# Fitting a helical minibinder to a DUF2093 protein

How does a binder cover exposed aromatic rings while also satisfying the charged groups around them? Rings favor burial, whereas charges give up their water reluctantly unless a partner is waiting. Our target, a DUF2093 domain-containing protein from Pseudomonadota, presents both at one site.

Target sequence: MNKHDPGGPEAKVHYGDNEITILRQGTHVRCAVTGEPITLDALRYWSVDLQEAYRGPAEATARWKQTHAEKKS

Starting minibinder, 78 residues: SEELLRLIKNTVEMVDDLLKIAPKAYKKFLAKFKQLAIILKDLYKAEGESSEEVRELRRAYEEDKEEAERLKEKLARQ

In silico complex, binder last:
């Protein structure tokens, strides 16, 4: 499936506890919340459990709230 | 303000030290707590102290910090 991509191919990344590992070279990943590209050198927020990345702290917080609510039960 | 950010920085340093000596069972908790602290720091910078999201993350952060401090005390008794 071909998506609009201004800067090259999307990377495949494994999201670890303290680090990410590049599985396939690319220029960016996409924010799971907004769909916006995140260049690999700007990537700072991700979920190990969901294997996804976030554009900024607000997006990471939104996902954390969802996971936190699930753990309350 | 700058005091919270400094406290978070000190906490991340404590977690890094704990990661050097903690049993494997605690390493995932410590890694997740470190990530929570980093998100809280950056959310606080972006939205400020009055943000409900900041307050919510801070409560979770404080709970995890208490647990990390209890771990630190347990390991110091060895």
């Amino acid at each position: 499936m071909n998506k609009h991509d201004p800067g090259g191919p999307e990377a495949k990344v494994h999201y670890g506890d303290n680090e990410i590992t590049i599985l396939r070279q690319g220029t960016h990943v996409r924010c799971a919340v907004t769909g916006e590209p995140i260049t690999l050198d700007a990537l700072r927020y991700w979920s190990v459990d969901l294997q996804e990345a976030y554009r900024g702290p607000a997006e990471a917080t939104a996902r954390w709230k969802q996971t936190h609510a699930e753990k309350k039960s | 303000s700058e005091e919270l950010l400094r406290l978070i920085k000190n906490t991340v340093e404590m977690v890094d030290d704990l990661l050097k000596i903690a049993p494997k069972a605690y390493k995932k908790f410590l890694a997740k707590f470190k990530q929570l602290a980093i998100i809280l720091k950056d959310l606080y910078k972006a939205e400020g102290e009055s943000s409900e999201e900041v307050r919510e993350l801070r409560r979770a952060y404080e709970e995890d910090k208490e647990e990390a401090e209890r771990l630190k005390e347990k390991l110091a008794r060895q």

The binder's second and third helices face the target's Tyr45, Trp46 and Trp64, along with its charged Asp17, Asp49 and Lys65. Each round changes the parent sequence, meaning the best binder so far. All structures and shifts in binding are computed, with none measured.

## Round 1: p.Ala31Arg, p.Glu53Gln, p.Glu56Asp

Are these changes an improvement or a regression? A large predicted regression. In the parent, Ala31 on helix 2 rests against target Asp17, while Glu53 and Glu56 on helix 3 form salt bridges with target Lys65. The variant has no reliable docking position, and we cannot blame any one change.

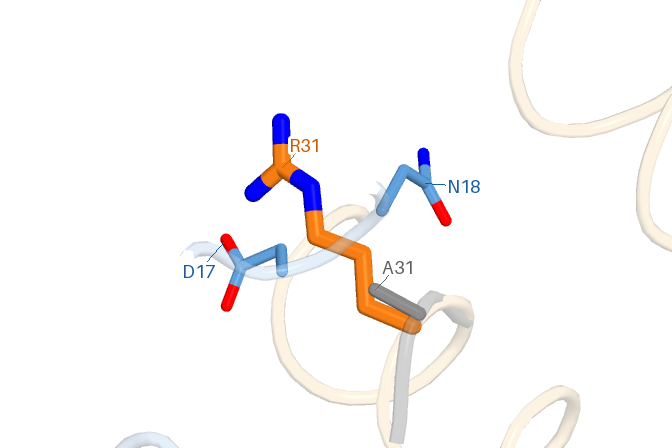
p.Ala31Arg overlaid on the parent's pose near target Asp17 and Asn18, with the old side chain gray, the new one orange and target residues blue. In every panel, a dashed line is a polar contact in that particular model; the description keeps to bonds found in a majority of the models.

## Round 2: p.Lys32Tyr

Does this variant hold the target more tightly? Seemingly not; its predicted grip loosens sharply. Lys32 on helix 2 pairs with target Asp49, and with tyrosine there the binder cannot be placed with confidence. Lost charge, a bulky ring or both may be responsible.

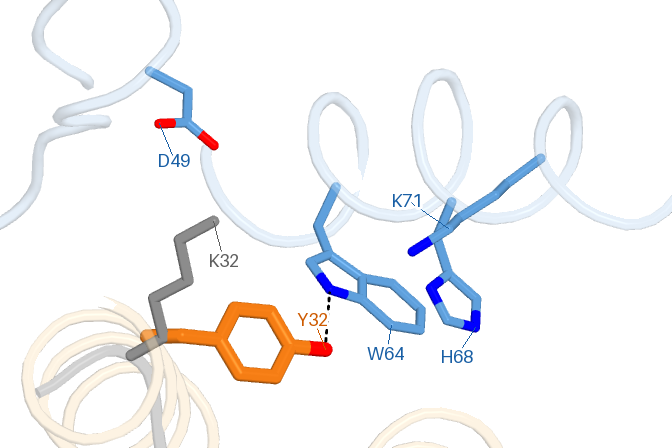
p.Lys32Tyr with target Asp49, Trp64, His68 and Lys71.

## Round 3: p.Leu43Tyr, p.Glu47Phe, p.Ala60Phe

Do three new rings improve, impair or maintain binding? They are expected to impair it greatly. On helix 2, Leu43 lies against target Pro57, Ala58 and Thr61, and Glu47 grazes that alanine. On helix 3, binder Ala60 meets target Trp64. No convincing complex emerges, perhaps because of crowding.

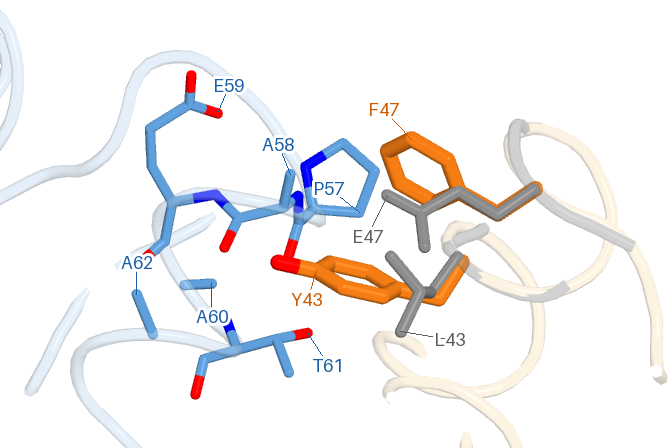
p.Leu43Tyr and p.Glu47Phe overlaid on the parent's pose near target Pro57, Ala58 and Thr61.

## Round 4: p.Gln35Tyr

True or false: this variant outperforms its parent? True, in the prediction, and it becomes the parent sequence. Gln35 on helix 2 only brushes target Asp17 and Trp46. Tyrosine lies against Trp46 and hydrogen-bonds to its backbone, plausibly putting both ring and hydroxyl to use. Binder Lys28 also gains a salt bridge with target Asp17.

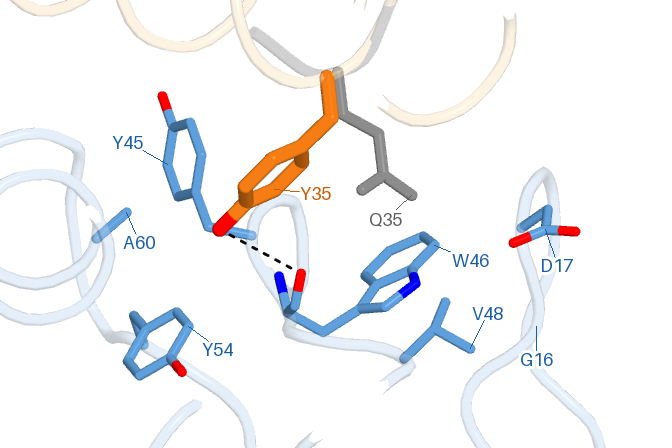
p.Gln35Tyr with target Asp17, Tyr45 and Trp46.

## Round 5: p.Lys28Tyr, p.Tyr35Met, p.Asp42Trp

Would these helix 2 changes hurt the grip? Yes, modelled binding weakens severely. They replace the side chains that bond to target Asp17, the Trp46 backbone and Tyr45, respectively. No dependable arrangement remains, and the individual costs cannot be separated.

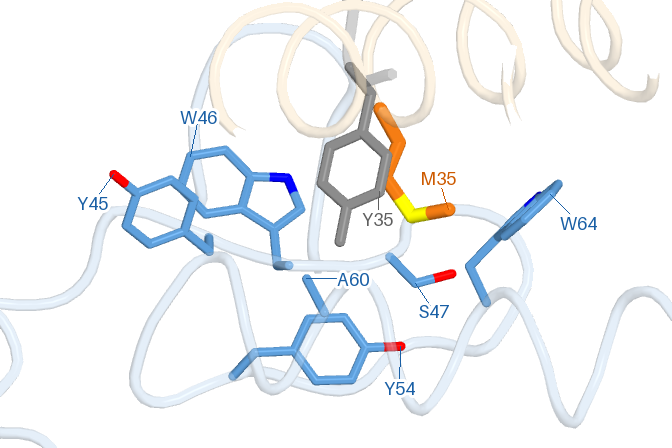
p.Tyr35Met with target Tyr45, Trp46 and Trp64.

## Round 6: p.Lys28Leu, p.Tyr35Asn, p.Leu36Phe

Is this trio a step forward or back? A long step back, as computed. Leucine cannot form a salt bridge with target Asp17, asparagine may be too short to reach target Trp46, and phenylalanine enlarges a side chain already against target Trp64. These are only possibilities, since the binder's placement becomes uncertain.

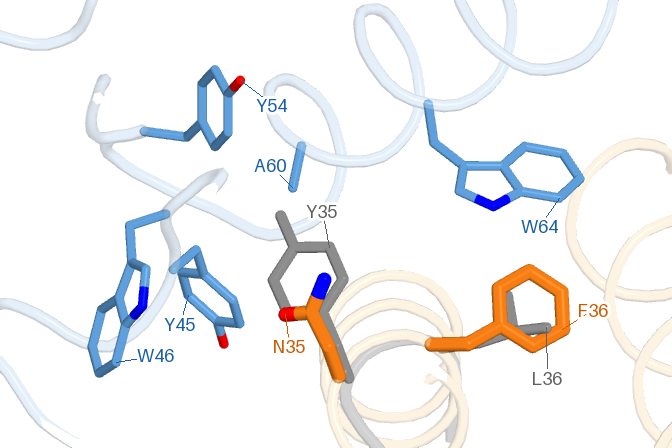
p.Tyr35Asn and p.Leu36Phe overlaid on the parent's pose near target Trp46 and Trp64.

## Round 7: p.Glu47Tyr

Does tyrosine here tighten the hold? Apparently not; the predicted hold slackens. The ring makes fuller contact with target Ala58 than glutamate does, but binder Lys28 and Glu53 lose their salt bridges to target Asp17 and Lys65. The local gain seems to be outweighed elsewhere.

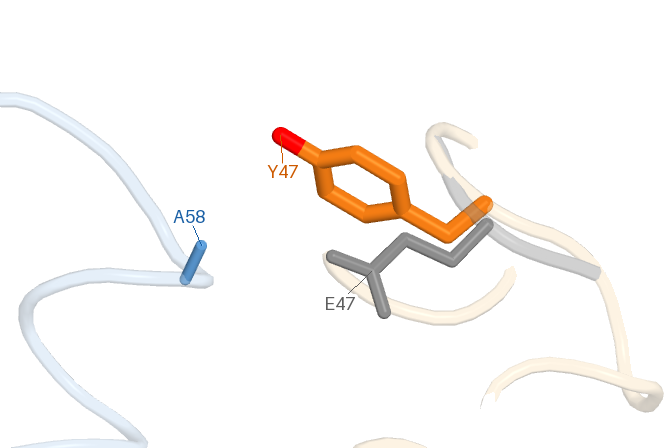
p.Glu47Tyr beside target Ala58.

## Round 8: p.Lys28Leu

What is your estimate for this change alone: better, worse or level? Predicted binding is far worse. Lysine pairs with target Asp17, whereas leucine finds no lasting partner, suggesting that this position contributes through its charge.

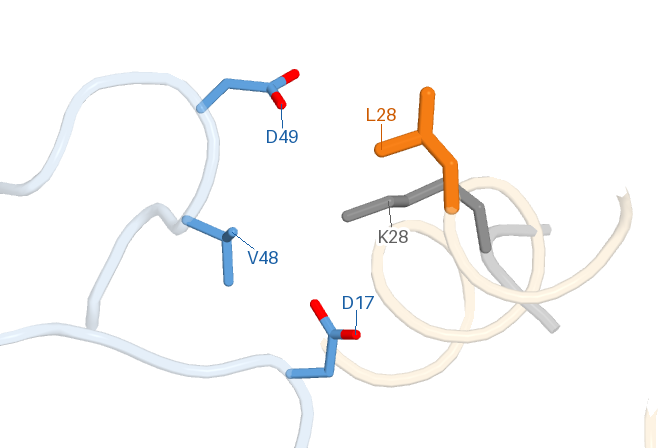
p.Lys28Leu with target Asp17, Val48 and Asp49.

## Round 9: p.Tyr35Trp, p.Glu56Asp

True or false: this pair beats the parent sequence? False, it is predicted to underperform. Tryptophan keeps the hydrogen bond to target Trp46, but its ring settles against target Ala60 and Trp64 instead. The shorter Asp56 loses the salt bridge to target Lys65. Either change could account for the decline.

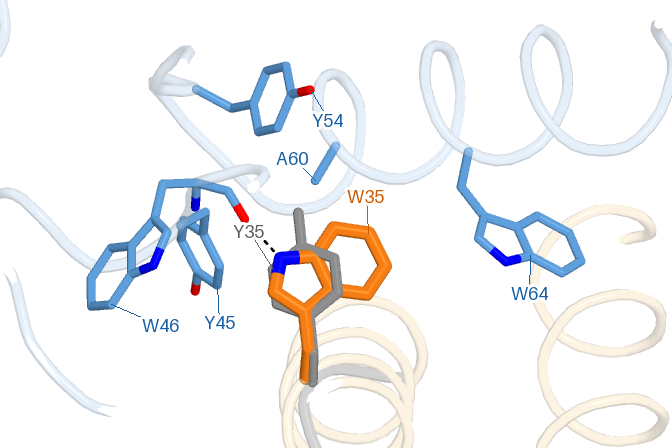
p.Tyr35Trp with target Trp46, Ala60 and Trp64.

## Round 10: p.Tyr35Ile

Would isoleucine weaken binding? Yes, and the predicted loss is large, with no trustworthy bound structure. Short, branched and nonpolar, this side chain cannot reproduce tyrosine's hydrogen bond to target Trp46. Hydrophobicity alone appears insufficient here.

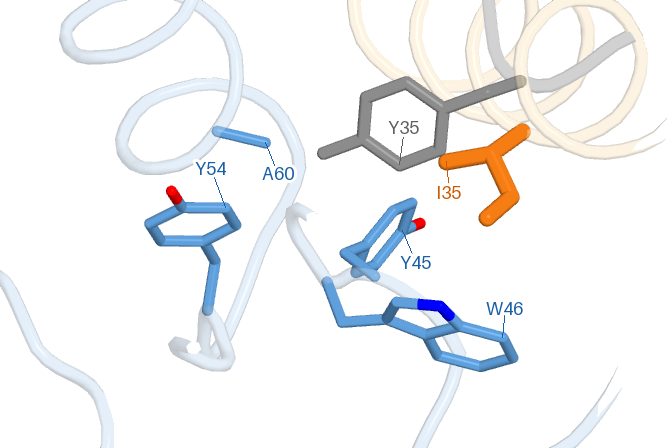
p.Tyr35Ile with target Tyr45, Trp46, Tyr54 and Ala60.

## Round 11: p.Leu43Glu

Is glutamate an improvement or a regression? A steep computed regression, leaving the docking unresolved. Leucine covers target Pro57, Ala58 and Thr61, a largely nonpolar patch where burying a carboxylate is probably costly.

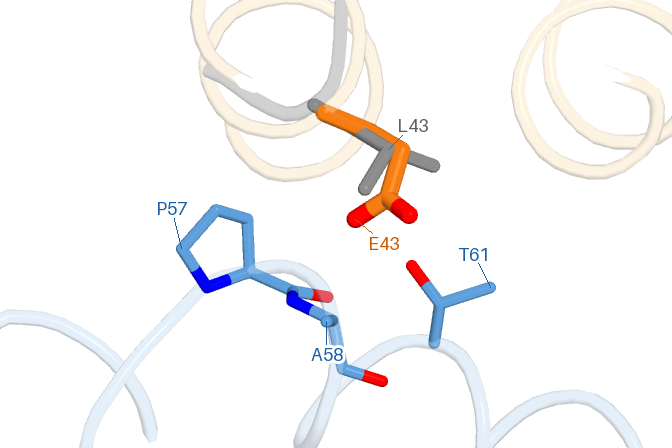
p.Leu43Glu overlaid on the parent's pose near target Pro57, Ala58 and Thr61.

## Round 12: p.Ala31Arg, p.Ile39Phe

Do these larger side chains hold on more tightly? Seemingly not; the modelled grip is far looser. In the parent, Ala31 meets target Asp17 and Ile39, midway along helix 2, meets target Ala60. The variant finds no clear seat, possibly because one or both positions lack room.

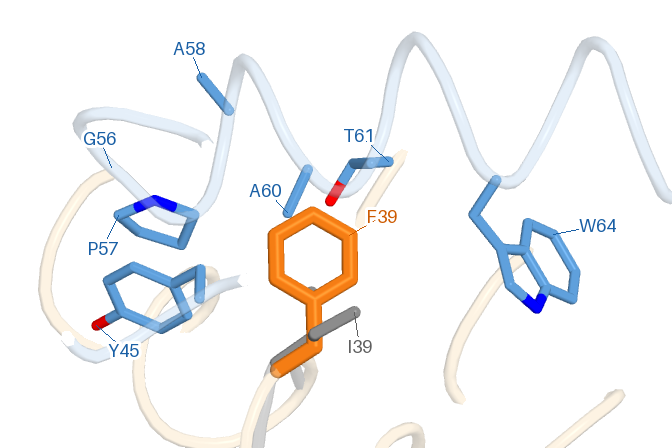
p.Ile39Phe overlaid on the parent's pose near target Tyr45, Pro57 and Ala60.

## Round 13: p.Leu57Ala

Does trimming this side chain improve, impair or maintain binding? It is predicted to impair it badly. Leu57 on helix 3 nestles against target Thr61 and Trp64. Alanine probably leaves a gap there, and the complex can no longer be modelled reliably.

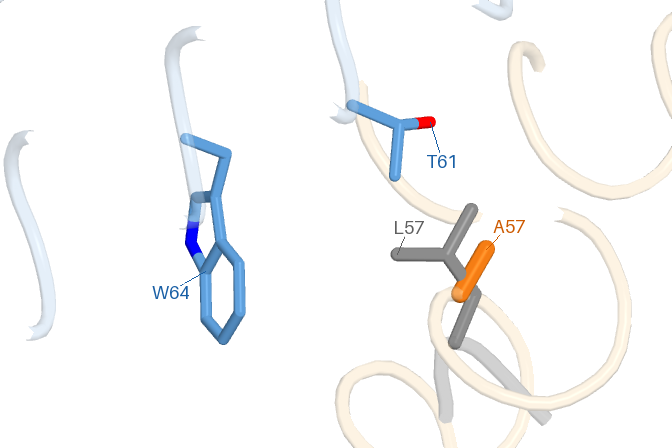
p.Leu57Ala with target Thr61 and Trp64.

## Round 14: p.Lys34Arg, p.Glu53Asp

True or false: these charge-preserving changes outperform the parent? True, by prediction, and both are carried forward. Lys34 on helix 2 skims target Asn18, while arginine has no consistent contact. Asp53 keeps glutamate's contact with target Thr61 and its salt bridge to target Lys65. The contacts do not explain the gain.

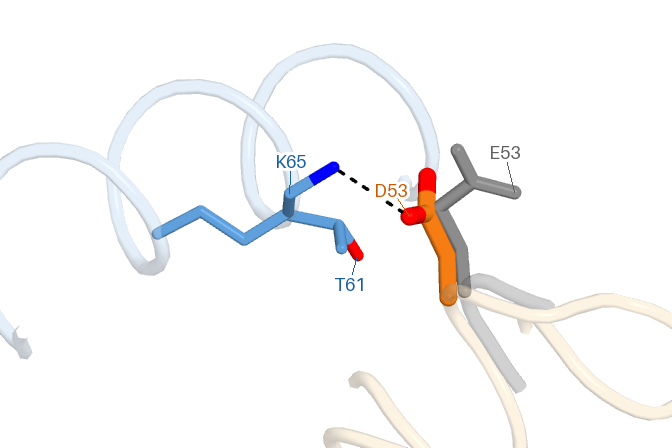
p.Glu53Asp with target Thr61 and Lys65.

## Round 15: p.Lys28Leu, p.Tyr35Phe, p.Glu56Tyr

Would this more hydrophobic face hurt the grip? Yes, predicted binding falls heavily. Phe35 touches target Tyr45, Trp46, Tyr54, Ala60 and Trp64. Tyr56 replaces a glutamate that is by now only loosely engaged, leaning on target Lys65 and hydrogen-bonding to the backbone of target His68. Yet the salt bridge to target Asp17 and the hydrogen bond to target Trp46 disappear, and the added packing apparently cannot compensate.

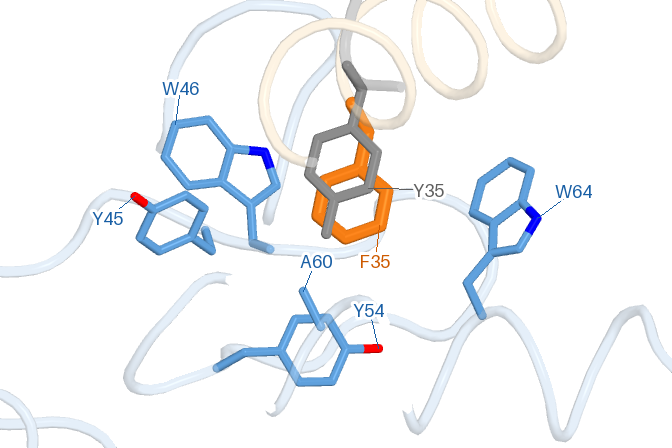
p.Tyr35Phe with target Tyr45, Trp46, Tyr54, Ala60 and Trp64.

## Round 16: p.Tyr35Gln

Is returning to glutamine an advance or a setback? A predicted setback. Glutamine still contacts target Trp46 but lacks the backbone hydrogen bond here, a likely reason for the loss. Binder Ile39 also trades target Tyr45 for target Ala60.

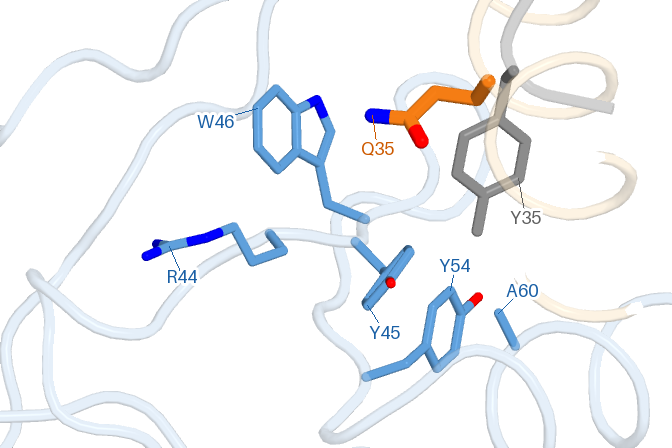
p.Tyr35Gln with target Arg44, Tyr45 and Trp46.

## Round 17: p.Lys28Leu

Does leucine give a tighter hold in the present parent sequence? Seemingly not; the computed grip loosens, though less drastically than in round 8. Again the salt bridge to target Asp17 goes, and no stable contact replaces it.

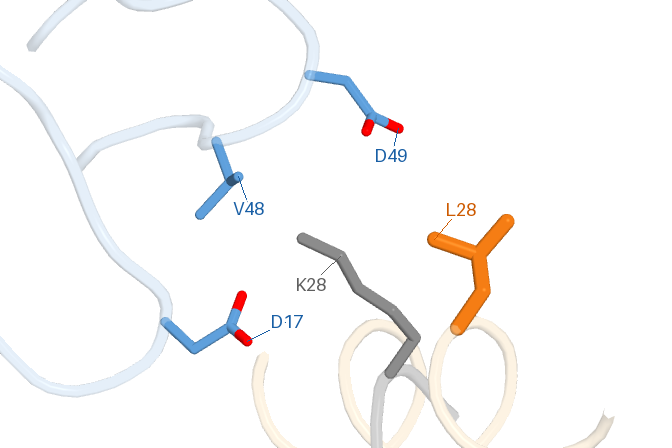
p.Lys28Leu near target Asp17, Val48 and Asp49.

## Round 18: p.Lys32His, p.Tyr35Gln, p.Leu43Arg

Do you expect these changes to improve, impair or maintain binding? They are predicted to improve it, and all three are kept. His32 gives up the salt bridge to target Asp49 and only grazes target Trp64 and His68. Gln35 lies against target Tyr45 and Trp46, this time preserving tyrosine's backbone hydrogen bond. Arg43 still covers target Pro57 and Ala58 and hydrogen-bonds to target Thr61, its long stem plausibly standing in for leucine.

The whole binder also shifts. On helix 1, Asp16 now hydrogen-bonds to target Asn18 and Leu19 meets target Asp17 and Asn18, while Lys28 on helix 2 lets go of Asp17. No single change can take the credit.

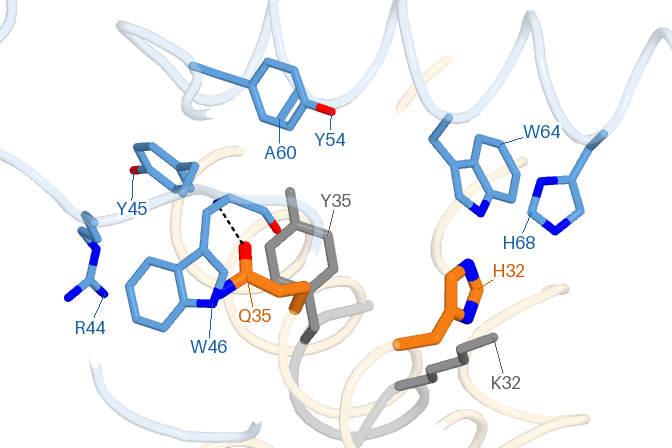
p.Tyr35Gln and p.Lys32His with target Tyr45, Trp46, Trp64 and His68.

## What does this target want from a binder?

The round 18 design is the best overall, with far better predicted binding than the start. It carries p.Lys32His, p.Lys34Arg, p.Leu43Arg and p.Glu53Asp, with position 35 back at glutamine.

Final sequence: SEELLRLIKNTVEMVDDLLKIAPKAYKKFLAHFRQLAIILKDRYKAEGESSEDVRELRRAYEEDKEEAERLKEKLARQ

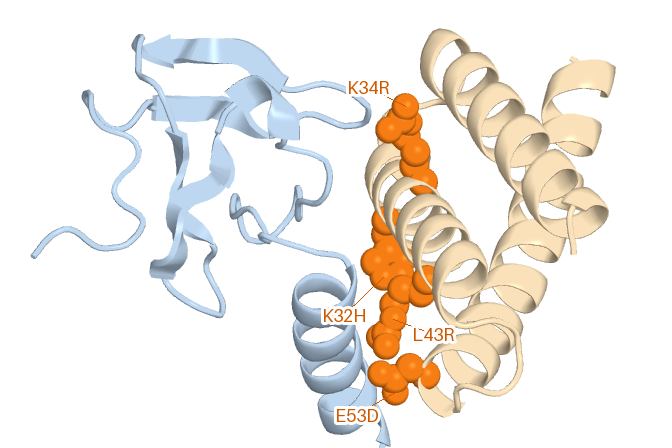
The final complex, with the target pale blue, the binder pale orange and side chains that differ from the start as orange spheres.

The predictions favor a compact nonpolar center: binder Ile38 and Ile39 against target Tyr45, and binder Leu57 and Ala60 against target Trp64. Of these, only Leu57 is tested alone. Position 35 does best with a side chain that both touches target Trp46 and hydrogen-bonds to its backbone, either tyrosine or, in the shifted arrangement, glutamine. Position 43 suits a hydrocarbon stretch over target Pro57 and Ala58, supplied by leucine or, in the final combination, arginine.

Around that center, they favor complementary charges. In the final model, binder Lys28, Asp42 and Asp53 pair with target Asp49, Arg44 and Lys65, respectively, while helix 1 extends the interface over target Asp17 and Asn18.

They disfavor leucine at binder position 28, tyrosine at 32 or 47, isoleucine at 35, glutamate at 43 and alanine at 57. Extra bulk at 31, 36, 39, 42 or 60 is also suspect, though it appears only alongside other changes. Across these predictions, added packing tends not to pay when salt bridges or the backbone hydrogen bond are lost with it.